# Nanobody variants against a bacterial GrpB family protein

Target, a bacterial GrpB family protein: MSRHNYAGRKYEVVAYDPEWPKLFELEASRLRLTFGEDALMIEHIGSTSVPGLDSKPTVDILITVKDIATVESHVLDMESIGYKHLGEYVKPGTHLFVKERPDNADRLFNVHVFPSDHPHVQDMLKLRDYFRTHPEEVTKYMNLKRELFEKYPDDYGQYRRFKDEYMEELKKRII

Starting nanobody, numbered sequentially along its chain: QVQLQESGGGLVQPGGSLRLSCAASGTVSNLDGMGWYRQAPGKERELVASIDSMLFKGYAESVEGRFTISRDNVKNTLYLQMNSLKPEDTAMYYCRDYFTDSWGQGTQVTVSS

Predicted complex (target, then binder):
Amino acid sequence: MSRHNYAGRKYEVVAYDPEWPKLFELEASRLRLTFGEDALMIEHIGSTSVPGLDSKPTVDILITVKDIATVESHVLDMESIGYKHLGEYVKPGTHLFVKERPDNADRLFNVHVFPSDHPHVQDMLKLRDYFRTHPEEVTKYMNLKRELFEKYPDDYGQYRRFKDEYMEELKKRII
Amino acid sequence: QVQLQESGGGLVQPGGSLRLSCAASGTVSNLDGMGWYRQAPGKERELVASIDSMLFKGYAESVEGRFTISRDNVKNTLYLQMNSLKPEDTAMYYCRDYFTDSWGQGTQVTVSS
Repeated sequence: MSRHNYAGRKYEVVAYDPEWPKLFELEASRLRLTFGEDALMIEHIGSTSVPGLDSKPTVDILITVKDIATVESHVLDMESIGYKHLGEYVKPGTHLFVKERPDNADRLFNVHVFPSDHPHVQDMLKLRDYFRTHPEEVTKYMNLKRELFEKYPDDYGQYRRFKDEYMEELKKRII
Repeated sequence: QVQLQESGGGLVQPGGSLRLSCAASGTVSNLDGMGWYRQAPGKERELVASIDSMLFKGYAESVEGRFTISRDNVKNTLYLQMNSLKPEDTAMYYCRDYFTDSWGQGTQVTVSS
């Protein structure tokens, strides 16, 4: 059974873990060694980067590079530290590397590599920084997730639909 | 782990419209987002449109303004609305789930007079 199968099953959200920033810092150090001078920024993003925000226990990392073509030269080194390269994935000109926990198949890290001038780089950082500086929004989001889980405990599709609606409206306010 | 089934392709005249569907079943989908790719005869497979886990959408320059990607989380289905179709849009179209690195079998789109 895959722990990532959402069809007709309960989905995983865990309490914020203060170890998540420490995991980020350790891995960021390894990624900085791997990418060297090509890495312009290495940032903790996504829900685990927001103190007090319950989320899936996957650490999302953003790396920005000056020239996205250089990412291919780092693939073997990334694989040597346990990453799978999914190649260009979300948009033309971005890359995704993923690493699973050593003791199970759960996703531990997602490493998103973007050109530094990619417009969504600032969008991701703005969303993170907004949550970091607005604890009332974190509370609102967590209350929404709890309400949706209580209302749709076995229907991930409806849970995700309303959660995505909230996120779309939030992005309109702050991006 | 996830199984992806594309549908909605067909033969259409230039200027016409089609809506492609990609039904996902099995394991978890769209955790890292999903995308539509295409491969014309004799060409490399190329990314056409994508939607990521943060709901940001991206489009290849050749289709921007004409194609729209969307997702129905209740049906677990990814869509590609294709308007103002051109002969150069003729290709086999594939959906991809980034989390599982899974591909569908493809659906053929043919744009010819």

All structures and outcomes here were computed, and binding was never measured.

## 1. V28→H

In the starting design, the first reference, the binder's CDR1 residue V28 rested against target Y6. The calculation saw little difference after the swap, so the reference stayed. Histidine lay against target Y156 instead, apparently trading one aromatic neighbor for another.

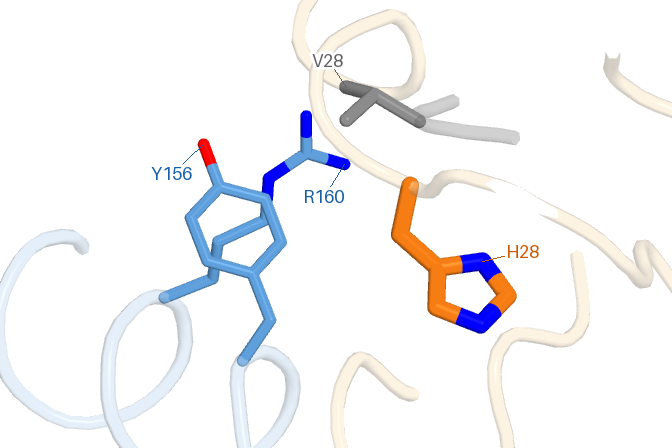
V28→H near target Y156 and R160, with the old binder overlaid on the new pose (old side chain gray, new orange, target residues blue). Throughout, dashed lines are the polar contacts of just the one model drawn; only those that persist from model to model count as bonds in the text.

## 2. Y98→E and F99→D

In CDR3, Y98 touched target Y89 and hydrogen-bonded to its backbone, while F99's backbone bonded to target R107. The pair was a predicted loss and was dropped. E98 and D99 formed salt bridges with target R107 and K56, respectively, but the pose shifted and hydrogen bonds to the target backbone at L86, E88 and K91 disappeared. The new charge pairs may not have repaid that disruption.

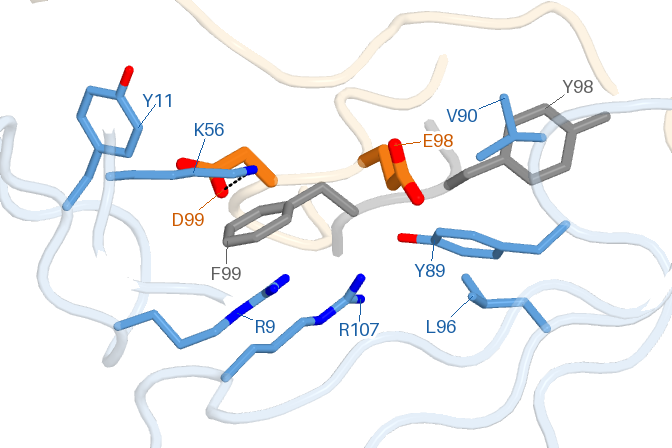
Y98→E and F99→D with target K56, Y89, V90 and R107.

## 3. F99→Y

F99 held target R107 through a backbone hydrogen bond. Tyrosine was about level by the score and was not kept. It preserved the bond and leaned on R107, but its hydroxyl found no evident partner.

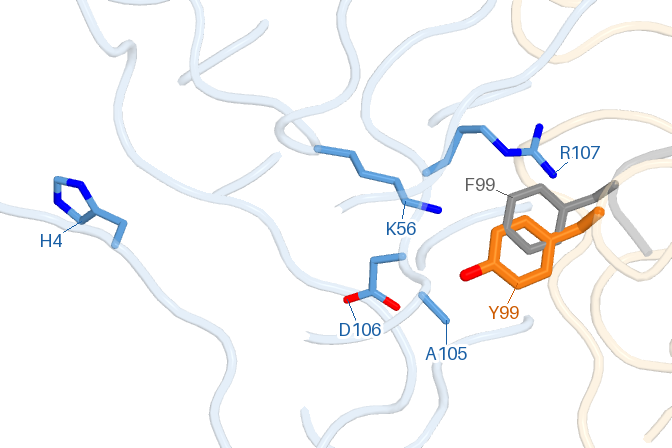
F99→Y beside target K56, D106 and R107.

## 4. F99→L

This swap removed the ring from F99, whose backbone bonded to target R107. Predicted binding hardly moved, and the reference stood. Leucine made the same bond, suggesting that the ring had contributed little.

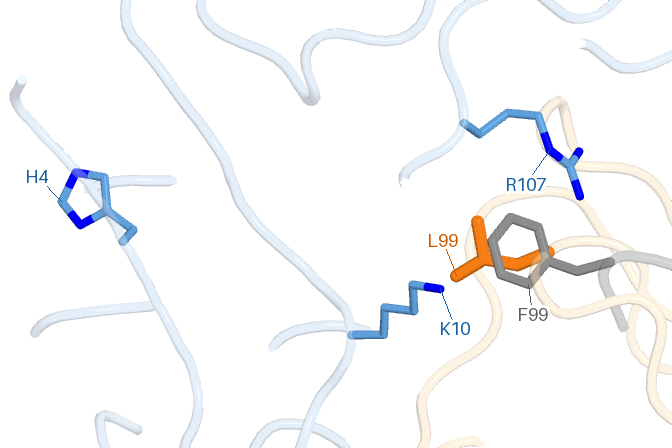
F99→L with target H4, K10 and R107.

## 5. L31→S and D101→L

CDR1's L31 only grazed target K56 and Y156, while CDR3's D101 formed a salt bridge with target K84 and touched L86. The variant was expected to be a weaker binder and was set aside. S31 gained a hydrogen bond to K56. L101 still touched L86 but could not pair with K84, and binder R96 lost its bond to the L86 backbone. Losing these polar links plausibly hurt, though neither swap was tested alone.

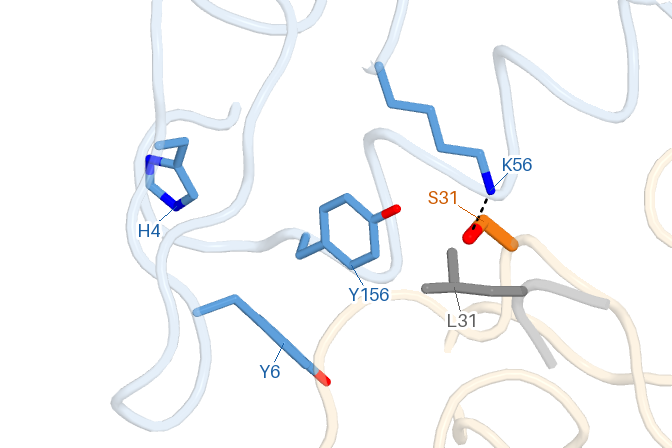
L31→S near target Y6, K56 and Y156.

## 6. Y98→E

Here only Y98 changed, the residue lying against target Y89 and bonded to its backbone. The calculation disfavored the swap, and it was discarded. The model could not place the binder reliably, so there were no new contacts to interpret. Together with variant 2, this suggested that a short, charged side chain was a poor substitute for the ring.

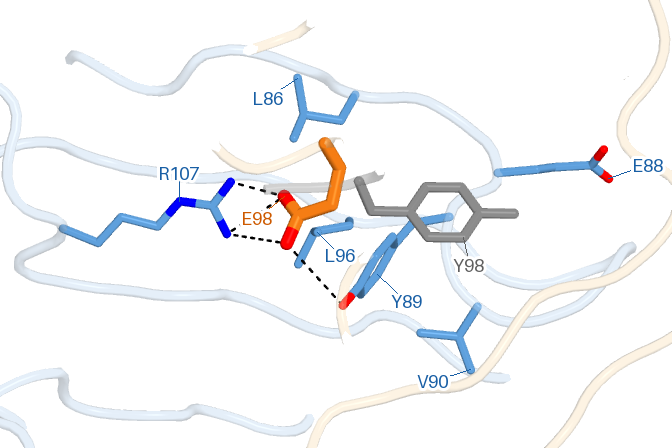
Y98→E with target Y89, V90, L96 and R107.

## 7. D32→I

D32, in CDR1, made a salt bridge with target R107 and a hydrogen bond to target N110. The variant was far less likely to bind, by the model, and was rejected. No dependable pose emerged. Isoleucine's hydrocarbon side chain could supply neither interaction, which pointed to the aspartate as an anchor.

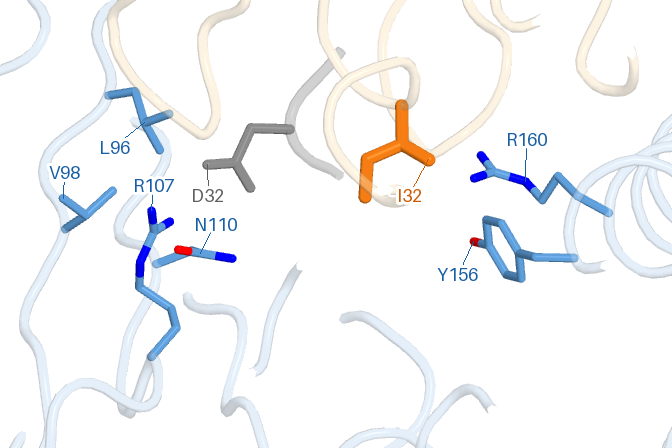
D32→I overlaid on the reference pose, near target R107 and N110.

## 8. V28→I and K57→R

V28 touched target Y6, and CDR2's K57 merely brushed target K91 and H120. This variant was superior by the score and became the reference. I28 only skimmed target Y156, but R57 formed a salt bridge with target E168. Nearby, binder L55 added contacts with target M167 and K171, and binder F56 with M124. Closer seating of CDR2 against the target's helices was a plausible cause, although the two swaps could not be credited separately.

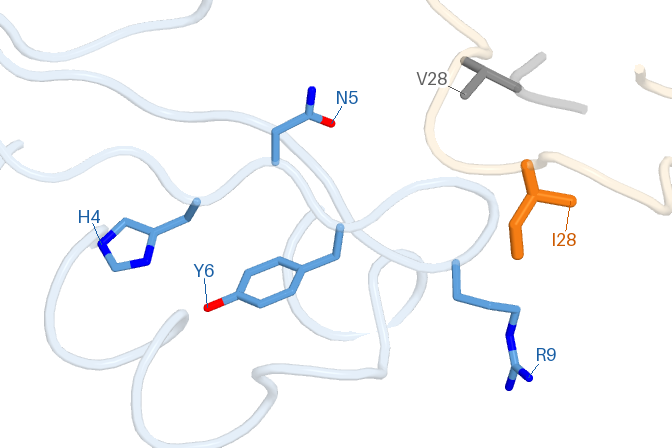
V28→I beside target H4, N5, Y6 and R9.

## 9. L31→A and R57→W

L31's backbone now bonded to target R160, and R57 paired with target E168. A large predicted loss followed, leaving the reference in place. The binding pose was too uncertain to read. Tryptophan could not form the salt bridge and alanine offered less hydrophobic surface, so either might have been responsible.

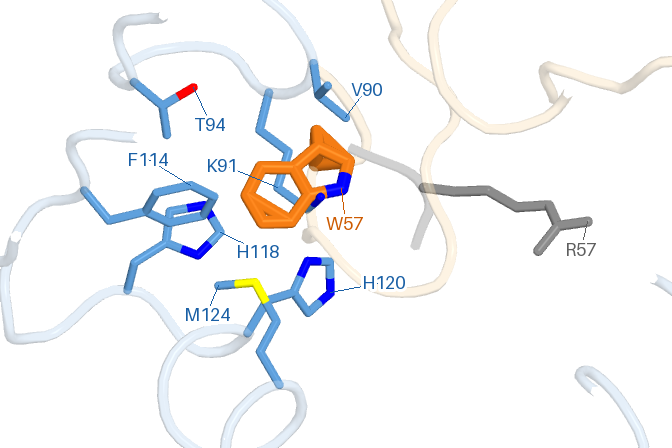
R57→W overlaid on the reference pose, near target V90, K91, H120 and M124.

## 10. N30→G

CDR1's N30 had no consistent partner on the target. With glycine, the design was expected to be a stronger binder, and it became the reference. G30's backbone hydrogen-bonded to target R160, while a salt bridge between binder R71 and target D164 was lost. Glycine's small size and backbone freedom may have let the loop settle closer.

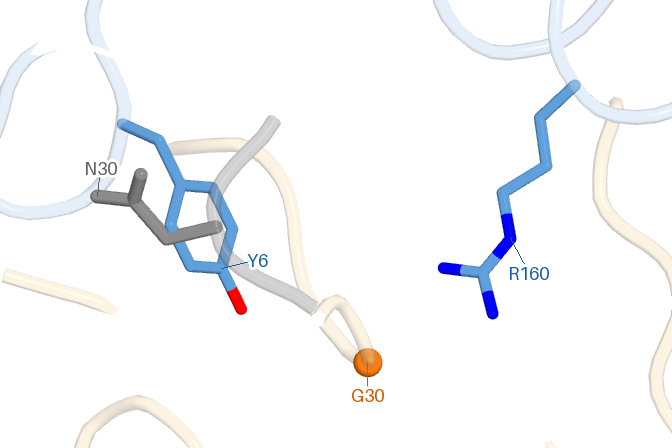
N30→G with target Y6 and R160, the old binder overlaid on the new pose.

## 11. G30→H

G30 met target R160 through its backbone. Histidine was inferior by the score, so glycine stayed. The backbone bond survived, but binder I28 lost contact with target Y156. That bond alone therefore did not explain glycine's advantage; asparagine and histidine may both have constrained the loop.

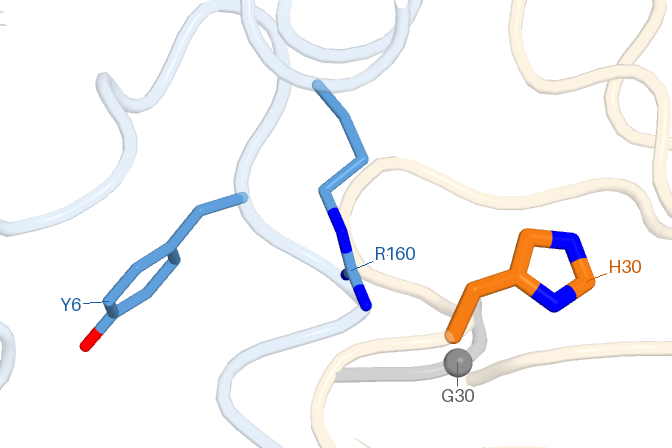
G30→H near target Y6 and R160.

## 12. F99→D

In this reference, F99 lay against target Y6 and R107 and kept its backbone bond to R107. The calculation favored aspartate, which was carried forward. D99 retained that bond and formed a salt bridge with target R9, which also picked up contacts with binder T27 and I28. The negative charge probably helped hold R9 between CDR3 and CDR1, something tyrosine and leucine could not offer. Variant 2 had included the same swap, but alongside Y98→E and on an earlier reference.

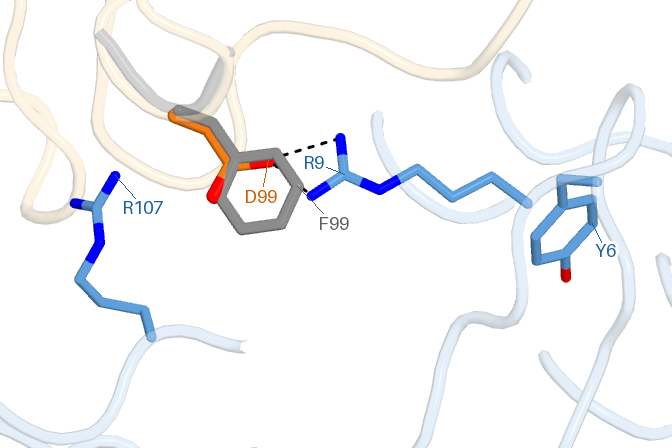
F99→D with target Y6, R9 and R107.

## 13. L55→G and D101→N

CDR2's L55 nestled against target D164, M167 and E168, with a backbone bond to K171. D101 paired with target K84 and touched L86. The variant was expected to be a much weaker binder and was not kept. G55 and N101 made only glancing contacts, and CDR1 lost links to target R9. Removing a hydrophobic contact and a salt bridge together likely loosened two separate parts of the interface.

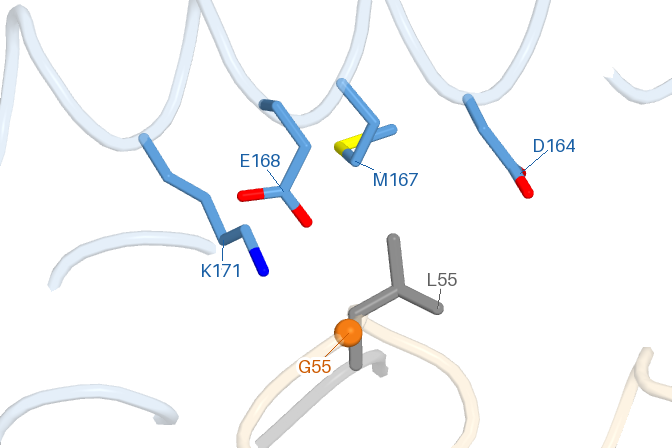
L55→G against target D164, M167, E168 and K171.

## 14. L55→G and R57→K

L55 sat on the target helix running from D164 to K171, where R57 paired with E168. The model made binding far less likely, and the reference held. Neither new residue kept a lasting contact, even though lysine preserved the charge. CDR1 also lost contacts with target R9 and Y11. Both large drops involving L55→G cast suspicion on that swap, but it was never isolated.

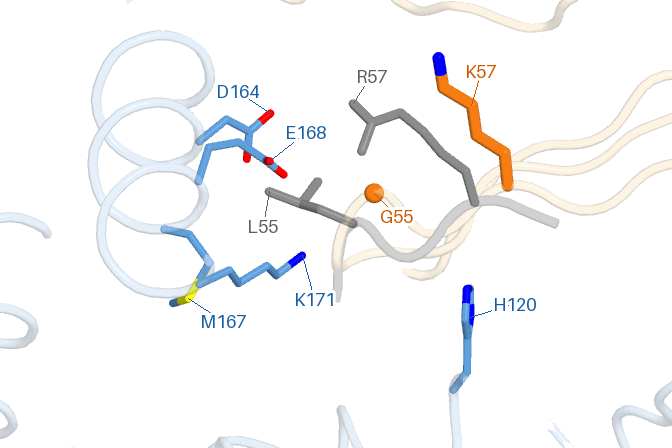
L55→G and R57→K with target H120, D164, M167, E168 and K171.

## 15. M54→Y and G58→S

In CDR2, M54 touched target I45 and M124 and bonded to K171 through its backbone, while G58 just reached target V90. The result was a predicted loss, and neither swap was retained. Y54 hydrogen-bonded to the backbone of target G46 and touched M124 and L127, and S58 met target K91. CDR1, however, gave up some contacts with target Y6 and R9, perhaps outweighing these additions.

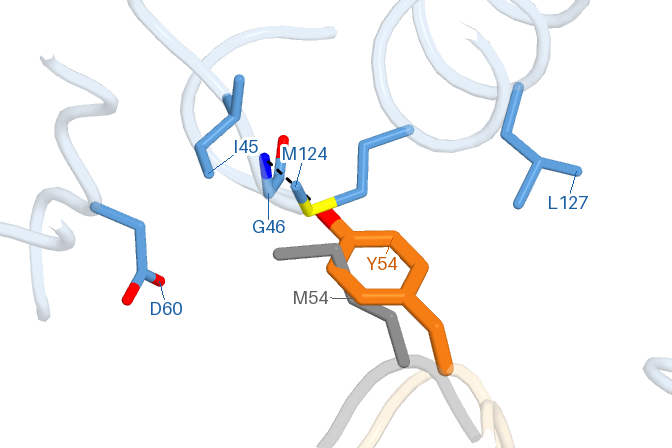
M54→Y among target I45, G46, M124 and L127.

## 16. M54→Y

This time the only swap was at M54, the neighbor of target I45 and M124. It too was disfavored by the calculation and dropped, so G58→S was not needed for a loss. Tyrosine kept methionine's contacts and again bonded to target G46, but CDR1 lost links to target R9 and Y11. The rigid ring may have nudged the whole binder, whereas flexible methionine could adapt to the site.

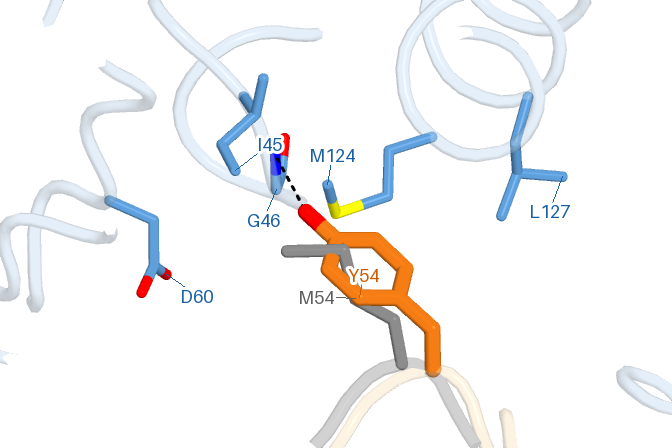
M54→Y alone, with target I45, G46, D60, M124 and L127.

## The final design

Variant 12 was the best overall, a large predicted gain over the start with a confidently modelled interface. It carried V28→I, N30→G, K57→R and F99→D.

Final sequence: QVQLQESGGGLVQPGGSLRLSCAASGTISGLDGMGWYRQAPGKERELVASIDSMLFRGYAESVEGRFTISRDNVKNTLYLQMNSLKPEDTAMYYCRDYDTDSWGQGTQVTVSS

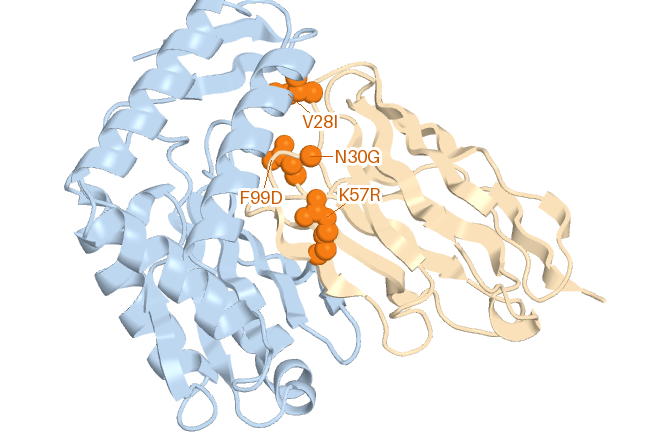
The final complex, with the target pale blue, the binder pale orange and the side chains that differed from the start as orange spheres.

## What this target wants

The predictions favored acidic binder residues facing the target's basic ones: D32 with R107, D99 with R9 and, less directly tested, D101 with K84. Binder R57 supplied the opposite pairing with target E168, though it was only changed alongside other swaps.

They also favored flexible M54 beside target I45 and M124, aromatic Y98 against target Y89, and glycine at binder position 30 near target R160. Hydrophobic L55 and F56 covered the target's helices, and I28 and L31 met target Y11 and Y156, although their individual contributions remained uncertain.

The calculation argued against isoleucine at binder position 32, glutamate at 98, histidine at 30, tyrosine at 54, and combinations that stripped L55 or neutralized R57 or D101. A new hydrogen bond or salt bridge was often not enough for a predicted gain when established contacts elsewhere were lost.